User: How can an antibody grip a largely helical surface where acidic side chains mingle with basic and nonpolar ones? The target is a kinesin light chain sequence from Rotaria sp. Silwood2, and the binder is an Fv.

Target: MHPNLGDTFNNIGEIYLSNGHSYEARINLEKALEIRLKSLPTDHPTLSASYSNLGCAYDRMGNSGKAIEYHKKSLDISLKSMPKNHPDLATTYNNMAECYSELDDLALALFYHKKTLKIRLKSLSNDHPDIINSYSNIGSLYTDEQKYKLALKYLKKAISKSSSATITKNYWIVYVLI

Starting binder: VH: QVQLQESGPGLVAPSQSLSITCTVSGFSLANRSFNWVRQPPGKGLEWLGMILKDGETYYNSALKSRLSISKDNSKSQVFLKMNSLHTDDTARYYCARFKNEGKAYWGQGTTLTVSS VL: DIVLTQSPASLSASVGETVTITCRASGNNDNGLAWYQQKQGKSPQLLVYYANKLADGVPSRFSGSGSGTQYSLKINSLQPDDFGSYYCQHYYSERSTFGGGTKLEIK

Structure prediction before any mutation:
Amino acid sequence: MHPNLGDTFNNIGEIYLSNGHSYEARINLEKALEIRLKSLPTDHPTLSASYSNLGCAYDRMGNSGKAIEYHKKSLDISLKSMPKNHPDLATTYNNMAECYSELDDLALALFYHKKTLKIRLKSLSNDHPDIINSYSNIGSLYTDEQKYKLALKYLKKAISKSSSATITKNYWIVYVLI
Amino acid sequence: QVQLQESGPGLVAPSQSLSITCTVSGFSLANRSFNWVRQPPGKGLEWLGMILKDGETYYNSALKSRLSISKDNSKSQVFLKMNSLHTDDTARYYCARFKNEGKAYWGQGTTLTVSS
Amino acid sequence: DIVLTQSPASLSASVGETVTITCRASGNNDNGLAWYQQKQGKSPQLLVYYANKLADGVPSRFSGSGSGTQYSLKINSLQPDDFGSYYCQHYYSERSTFGGGTKLEIK
Repeated sequence: MHPNLGDTFNNIGEIYLSNGHSYEARINLEKALEIRLKSLPTDHPTLSASYSNLGCAYDRMGNSGKAIEYHKKSLDISLKSMPKNHPDLATTYNNMAECYSELDDLALALFYHKKTLKIRLKSLSNDHPDIINSYSNIGSLYTDEQKYKLALKYLKKAISKSSSATITKNYWIVYVLI
Repeated sequence: QVQLQESGPGLVAPSQSLSITCTVSGFSLANRSFNWVRQPPGKGLEWLGMILKDGETYYNSALKSRLSISKDNSKSQVFLKMNSLHTDDTARYYCARFKNEGKAYWGQGTTLTVSS
Repeated sequence: DIVLTQSPASLSASVGETVTITCRASGNNDNGLAWYQQKQGKSPQLLVYYANKLADGVPSRFSGSGSGTQYSLKINSLQPDDFGSYYCQHYYSERSTFGGGTKLEIK
């Protein structure tokens, strides 16, 4: 089987995923992974991309547990091949945090959102939308844990970097709860 | 604890629009997906659509042209709008959060009657 | 879109009996199938998810089985509280559908 067929199935899978056809995406992404595993070393960066795509597909299919398994495989490869502050690591940590949030594992969701924020603060400009989103996500998770003072701390940082009315309203709603 | 509570107009005339609100308490909307389901009197459950954590929406194909789902994270509310109501749209309307980890959350539902 | 065909539509049984309800999917849904119990006037309650895993707090006399296109819910040693309506649900692909339901009545 030619290695470029793996890239072709991966691209088809990505198109299906972007069009909301996660089951068809998963089928093609698994074919891509099978081909790539036969022709690439187990630590090859292309396999990290395959695992990440499968993680996204399973999460959208509603299987967040299996999604986390694939994101962990992606992370294992990326940690060996990338600087610790690489933006792609933040993307993987963010995806894992969202999966844990769907599973209502607030502690692990918070842990991975904090890792995401740490990398984004080192690699992006202070007003980058992704940093604002990270602050807002952490604030929302602290609200879920009823740790309202911590929630306000993070929501205030999101407000100070954004003119979003939604984030500002979230801050005042939590403030009233104290 | 986690609660989903639907509120709506109760009675609406045919051809008008429906707006139903789901108020969520016990967790935030920001990282979570939600669904709308209805149940006509004496009949089964019918899935209407969903909103994902990133705001992307998907709809029952038979009803897609009449449905709109949105949310306001700051109010902890998910909205269902349905246009061009028929008497066949008479049902109890639920908001729900489905999971594959052994929990599902349902509101108690709100009844909509579509009648002249 | 996946269509779920649930059978039987209604079923009468006595306390202590064992019943099986079936759900057939029009296409392979990769075990993205759940079972719900609904009492009259109440919201549905999750019994089984991912085809064969019991939801939190559900008694072990309930069990789900199947894969691909064929699925079953089995209820051993029926209790008075088990009578009501049962629905299967497909939820795997940014879409969801419900089976037509099975009404389980006391004989």

Advisor: It has to repay the cost of stripping water from those charges. Initially, H:Arg32, H:Lys53, H:Arg97 and H:Lys99 meet target acids, while H:Glu56 and L:Glu94 pair with target Arg60. H: and L: mark the binder's heavy and light chains, unprefixed residues are the target's, and numbering is sequential along each chain. All structures and binding outcomes here are computed, not measured.

User: What does swapping L:serine 96 to tyrosine do?

Advisor: Predicted binding improves, and this variant becomes the baseline. Neither side chain at this CDR-L3 position touches the target consistently, so the benefit is probably indirect. L:Asn31 and L:Tyr91 now rest against Met61, and L:Tyr91 hydrogen-bonds to the Arg60 backbone, although L:Glu94 stops packing against Arg60.

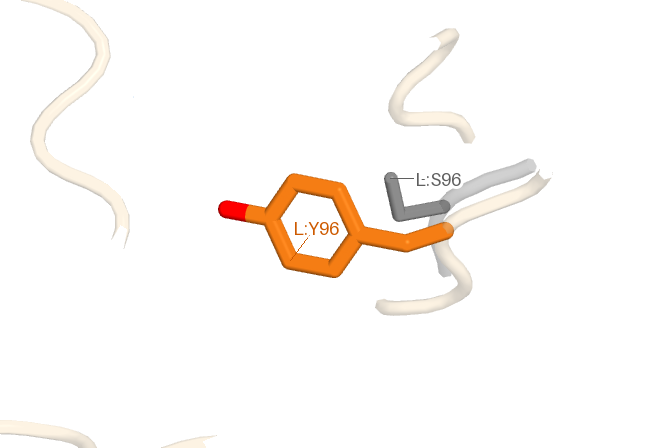
L:serine 96 to tyrosine, old side chain gray and new orange, with no target residue (otherwise blue) near enough to draw. Dashes in these pictures mark polar contacts in a single prediction; the description keeps to bonds found in a majority of the models.

User: What about H:asparagine 100 to histidine with L:serine 93 to tryptophan?

Advisor: The pair scores far below the baseline and is dropped. Beforehand, H:Asn100 in CDR-H3 lies against Gly62, while L:Ser93 in CDR-L3 touches His21 and hydrogen-bonds to Glu24 and the Tyr23 backbone. The variant cannot be placed reliably on the target, so its contacts are unknown, and neither swap can be blamed alone.

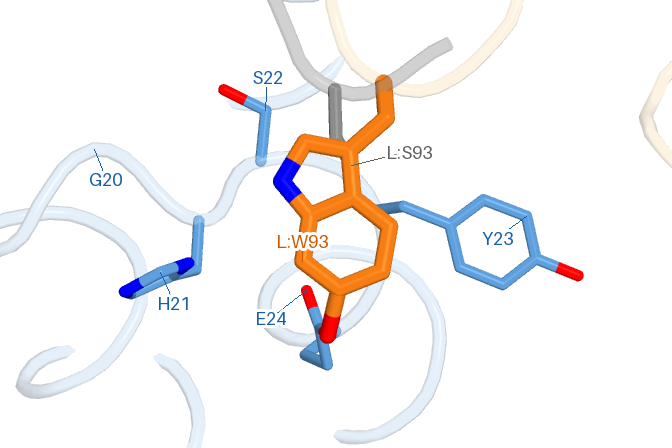
L:serine 93 to tryptophan, beside target Gly20 through Glu24.

User: And L:serine 93 to glycine?

Advisor: It comes out behind in the prediction, so serine stays. Glycine retains none of serine's stable contacts, plausibly because it lacks the hydroxyl and loosens the loop. Elsewhere, L:Tyr50 gains a hydrogen bond to Asn63, but H:Tyr58 leaves Gly20.

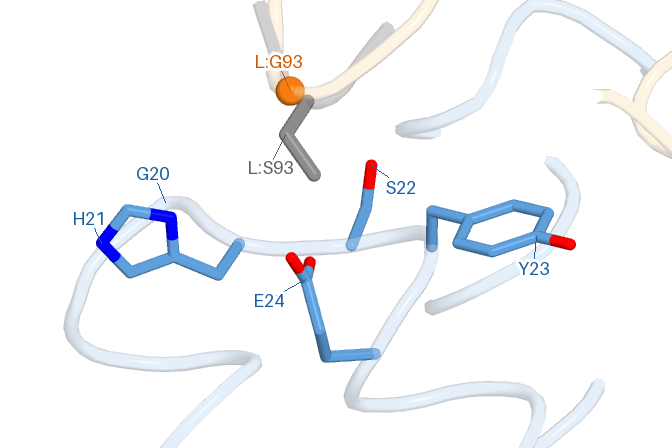
L:serine 93 to glycine, with target His21, Tyr23 and Glu24.

User: How does H:asparagine 31 to histidine fare with L:glycine 32 to serine?

Advisor: The calculation favors it, and both swaps join the baseline. In CDR-H1, asparagine only grazes the target, whereas histidine hydrogen-bonds to Glu98 and Ser140 and sits against Ser101, Asn137 and Leu141. Its larger polar ring seems suited to bridging these helices. The CDR-L1 position has no lasting contact before or after, though its contribution isn't isolated. A hydrogen bond from H:Ser28 to Asp144 is lost, as is L:Asn31's contact with Met61.

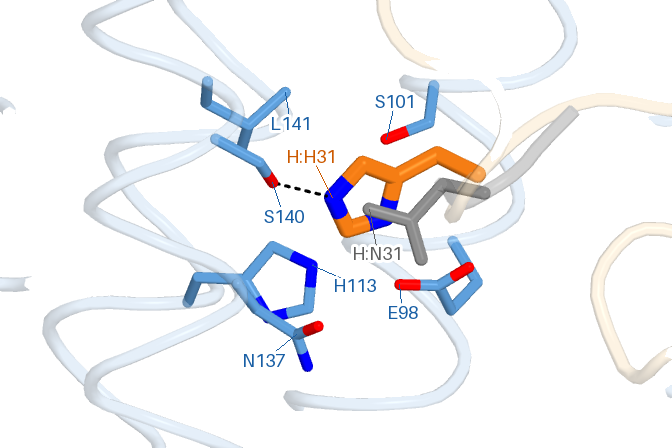
H:asparagine 31 to histidine, among target Glu98, Ser101, Asn137 and Ser140.

User: On this baseline, what does L:serine 93 to glycine do?

Advisor: Predicted binding is greatly reduced, and serine is kept. Its bonds to Tyr23 and Glu24 give way to faint contact with Ser22 and Tyr23. New links from H:Ser28 to Asp144 and from H:Asp54 to Arg60 apparently cannot compensate.

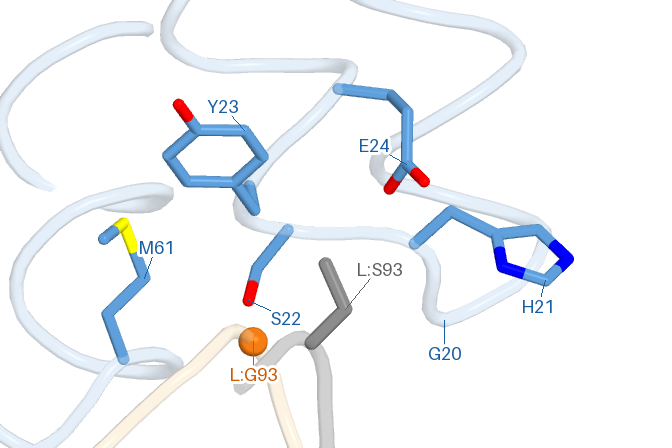
L:serine 93 to glycine, near target Ser22, Tyr23, Glu24 and Met61.

User: What if we change H:serine 28 to lysine?

Advisor: That underperforms badly in silico and is set aside. This CDR-H1 serine bonds to Asp144 through its backbone, while lysine loses that bond and merely brushes Ser140. Even on an acid-rich surface, the added positive charge finds no salt bridge.

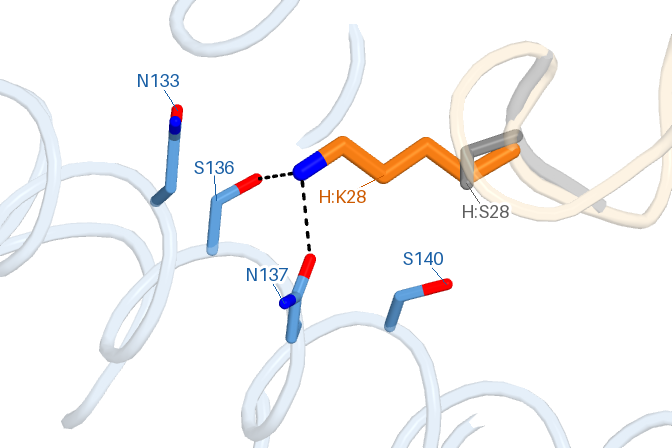
H:serine 28 to lysine, with the old binder overlaid on the new pose, near target Asn137 and Ser140.

User: And L:asparagine 29 to tryptophan?

Advisor: Predicted binding is essentially unchanged, so the baseline stands. Asparagine in CDR-L1 leans on Tyr23, but tryptophan finds no stable partner for its large ring. Meanwhile H:His31 gains a bond to the Asn137 backbone, which may offset the loss.

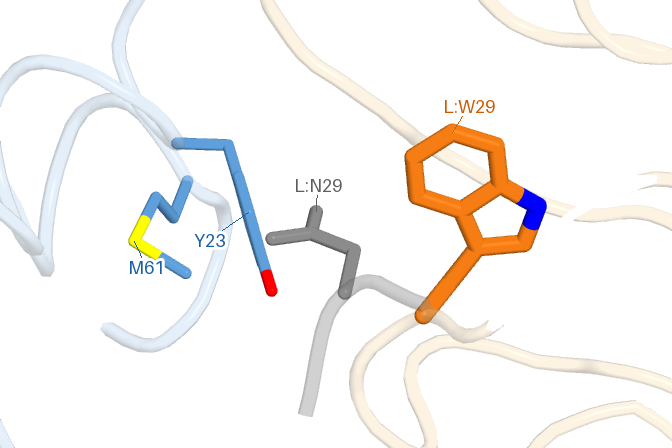
L:asparagine 29 to tryptophan, with target Tyr23 and Met61.

User: How about H:lysine 99 to tyrosine?

Advisor: It is strongly disfavored by the calculation, and lysine remains. In this baseline the CDR-H3 lysine only skims Asp59, Arg60, Gly62 and Glu102. Tyrosine settles against Glu102, but H:His31 loses its bond to Ser140 and L:Ser93 leaves His21, despite hydrogen bonds gained elsewhere. Removing a positive charge near acids may also cost longer-range attraction.

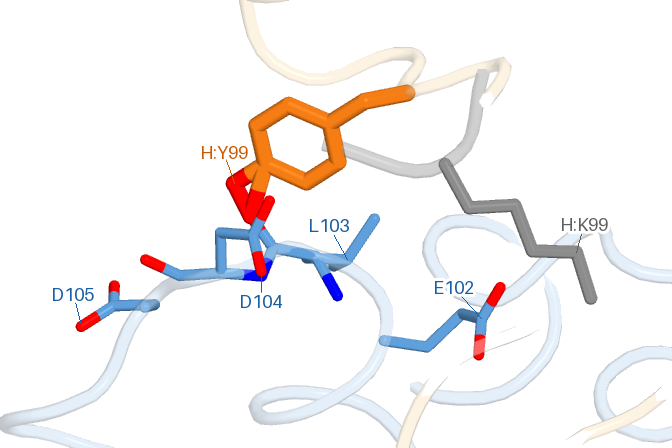
H:lysine 99 to tyrosine, with the old binder overlaid on the new pose, beside target Glu102 through Asp105.

User: What happens with L:serine 93 to aspartate?

Advisor: The variant scores below the baseline and isn't kept. Aspartate touches His21 and Tyr23 and bonds to the backbone from Ser22 to Glu24. However, it puts a negative charge beside Glu24, formerly serine's hydrogen-bond partner, and L:Tyr91 loses hold of Arg60 and Met61. Repulsion may outweigh the added bonds.

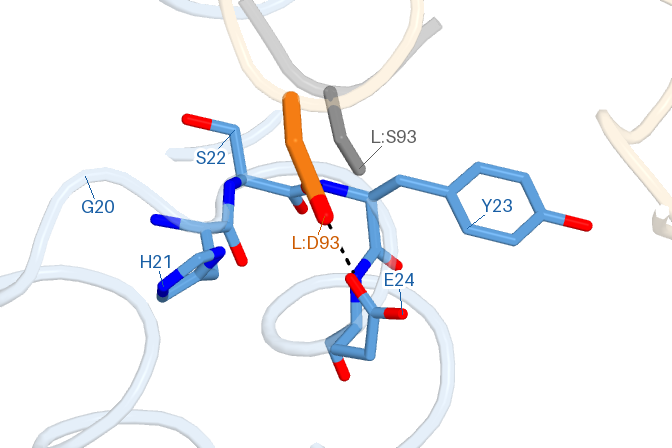
L:serine 93 to aspartate, facing target His21, Ser22, Tyr23 and Glu24.

User: And L:tyrosine 91 to valine?

Advisor: Predicted binding is reduced, so tyrosine stays. This CDR-L3 residue bonds to the Arg60 backbone and lies against Met61. Valine, shorter and without a hydroxyl, hardly reaches Met61. New bonds from L:Tyr50 to Asn63 and from L:Arg95 to the Gly20 backbone seem insufficient replacements.

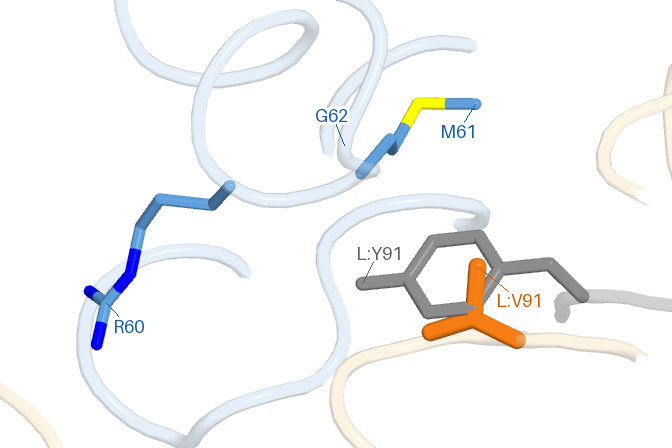
L:tyrosine 91 to valine, next to target Arg60, Met61 and Gly62.

User: What of H:serine 33 to alanine plus H:lysine 53 to serine?

Advisor: Together they come out far behind in the prediction, and neither is retained. In the baseline, H:Ser33 in CDR-H1 lightly touches Glu102, and H:Lys53 in CDR-H2 forms salt bridges with Asp59 and Glu98. The variant yields no trustworthy bound arrangement. Losing those bridges is a plausible cause, but the alanine could contribute too.

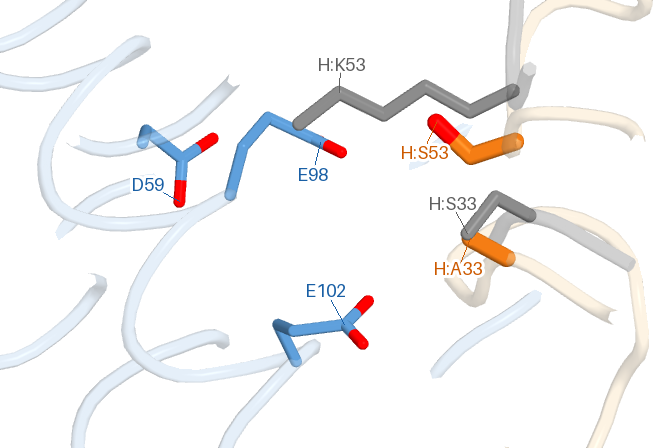
H:lysine 53 to serine and H:serine 33 to alanine, with target Asp59, Glu98 and Glu102.

User: And H:lysine 53 to arginine?

Advisor: This variant scores far above the baseline and replaces it. Arginine keeps the bridges to Asp59 and Glu98 and adds packing against Glu98, perhaps because its broad, flat guanidinium group spans the acids better. The pose also shifts: the H:Ser33 backbone bonds to Glu102, H:Asp54 pairs with Arg60, and H:Tyr58 switches from Arg60's side chain to its backbone while leaving Gly20. L:Tyr91 loses its Arg60 bond. The gain may therefore reflect the whole rearrangement.

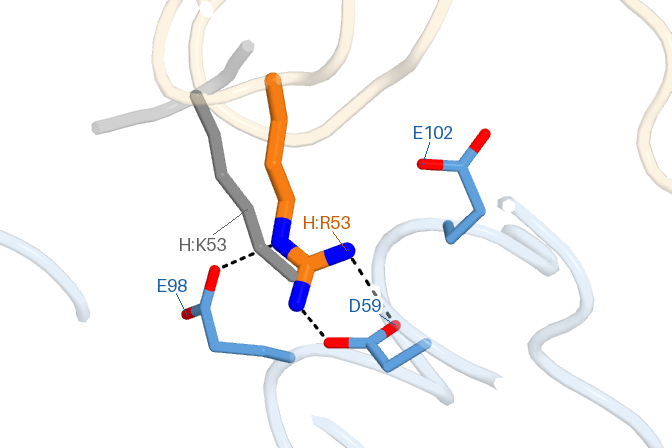
H:lysine 53 to arginine, with target Asp59, Glu98 and Glu102.

User: How does H:asparagine 100 to serine do alongside L:glutamate 94 to alanine?

Advisor: Predicted binding falls sharply, leaving the baseline as it is. H:Asn100 bonds to the Gly62 backbone, whereas the shorter serine just grazes Leu103. In CDR-L3, L:Glu94 bonds to the Tyr23 backbone, whereas alanine only brushes Met61. L:Asp30 also loses its contacts with Tyr58 while gaining a salt bridge to Lys66. This variant cannot separate the swaps' effects.

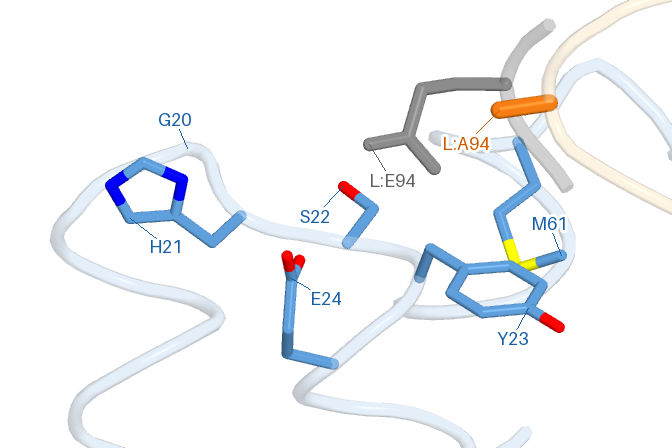
L:glutamate 94 to alanine, near target Tyr23, Glu24 and Met61.

User: What about H:leucine 52 to glutamine?

Advisor: The calculation heavily disfavors it, so leucine stays. This CDR-H2 leucine rests against Arg60, while glutamine hydrogen-bonds to that residue's side chain and backbone. Among other shifts, H:Tyr58 loses its own bond to that backbone. Nonpolar packing may be worth more here, since a buried amide must give up its bonds to water.

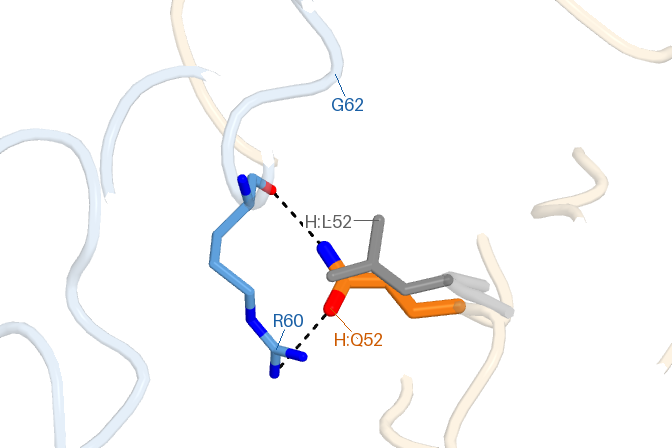
H:leucine 52 to glutamine, beside target Arg60 and Gly62.

User: And L:glutamate 94 to alanine by itself?

Advisor: It scores far below the baseline and is discarded. Alanine lies against Met61 and removes a like charge near Glu24, but forfeits the Tyr23 backbone bond. L:Asp30 again leaves Tyr58, which L:Tyr92 takes up. Glutamate may hold the light-chain loops in position, a role that would outweigh the repulsion.

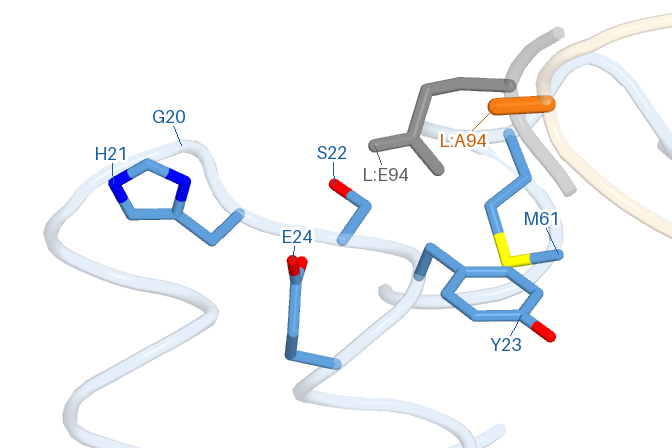
L:glutamate 94 to alanine, with target Gly20 through Glu24 and Met61.

User: What does H:glutamate 101 to lysine do?

Advisor: It underperforms by a wide margin in silico, so glutamate remains. This CDR-H3 residue fits against Gly65 and Leu103, and lysine trades that fit for a salt bridge with Asp105. Hydrogen bonds disappear between H:Tyr58 and Arg60, H:Ser74 and Lys169, and L:Asp30 and Tyr58, suggesting that the swap disturbs the wider interface.

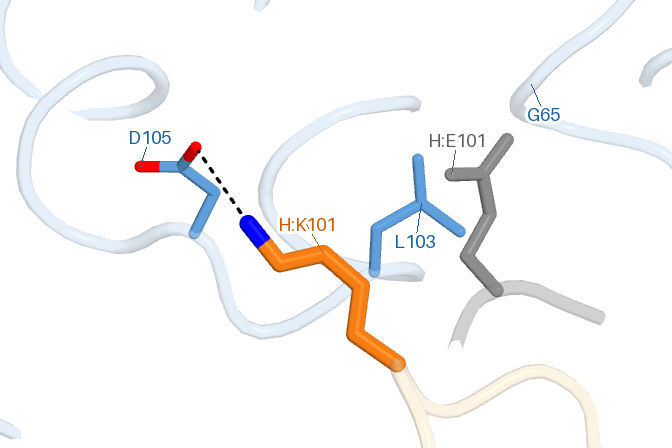
H:glutamate 101 to lysine, among target Gly65, Leu103 and Asp105.

User: And H:glutamate 101 to lysine combined with L:glutamate 94 to alanine?

Advisor: The combination lands far behind in the prediction and isn't adopted. Lysine pairs with Asp105 and touches Leu103 but not Gly65, while alanine exchanges the Tyr23 bond for contact with Met61. The bridge from H:Asp54 to Arg60 also breaks. Each swap is disfavored alone, and neither rescues the other.

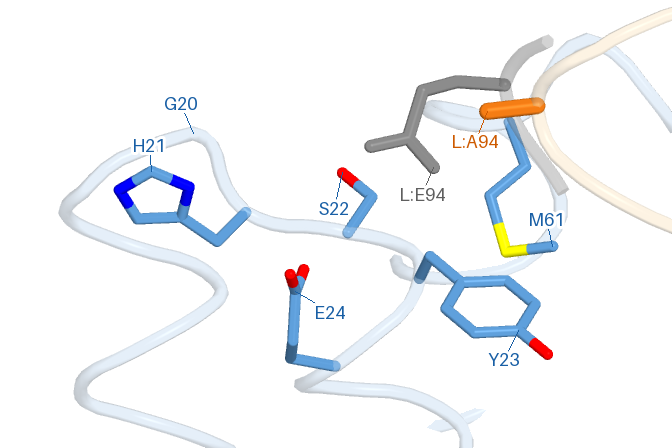
L:glutamate 94 to alanine, shown with target Tyr23, Glu24 and Met61.

User: Which design is best overall?

Advisor: The one carrying L:serine 96 to tyrosine, H:asparagine 31 to histidine, L:glycine 32 to serine and H:lysine 53 to arginine. Its predicted binding is far better than the starting binder's, with a confidently modelled interface. In this pose, L:Ser32 bonds to Asn63 and L:Tyr96 to the backbone of Met61 and Gly62, though neither has a stable contact when introduced.

Its sequence: VH: QVQLQESGPGLVAPSQSLSITCTVSGFSLAHRSFNWVRQPPGKGLEWLGMILRDGETYYNSALKSRLSISKDNSKSQVFLKMNSLHTDDTARYYCARFKNEGKAYWGQGTTLTVSS VL: DIVLTQSPASLSASVGETVTITCRASGNNDNSLAWYQQKQGKSPQLLVYYANKLADGVPSRFSGSGSGTQYSLKINSLQPDDFGSYYCQHYYSERYTFGGGTKLEIK

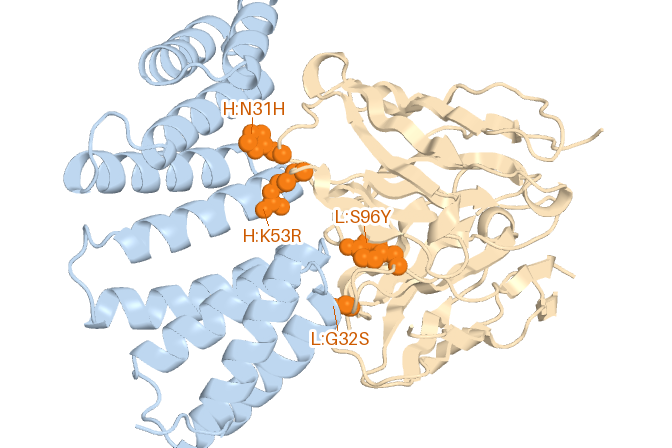
The whole final complex, target pale blue and binder pale orange, with side chains that differ from the start as orange spheres.

User: So what does this target want from a binder?

Advisor: The predictions favor precisely placed charges: arginine at H:53 for Asp59 and Glu98, with H:Arg32, H:Arg97 and H:Lys99 around Asp104. Target Arg60 is met by the acids H:Asp54 and H:Glu56 and by nonpolar H:Leu52. The favored design also sets a polar ring, H:His31, against the helices, keeps aromatic L:Tyr91 and small polar H:Ser28 and L:Ser93, and reaches target backbone through H:Asn100, L:Glu94 and L:Tyr96.

They disfavor lysine at H:28 or H:101, tyrosine at H:99, glutamine at H:52, glycine or aspartate at L:93, and trimming L:Tyr91 to valine or L:Glu94 to alanine. A new salt bridge or hydrogen bond should be weighed against the packing and backbone contacts it displaces.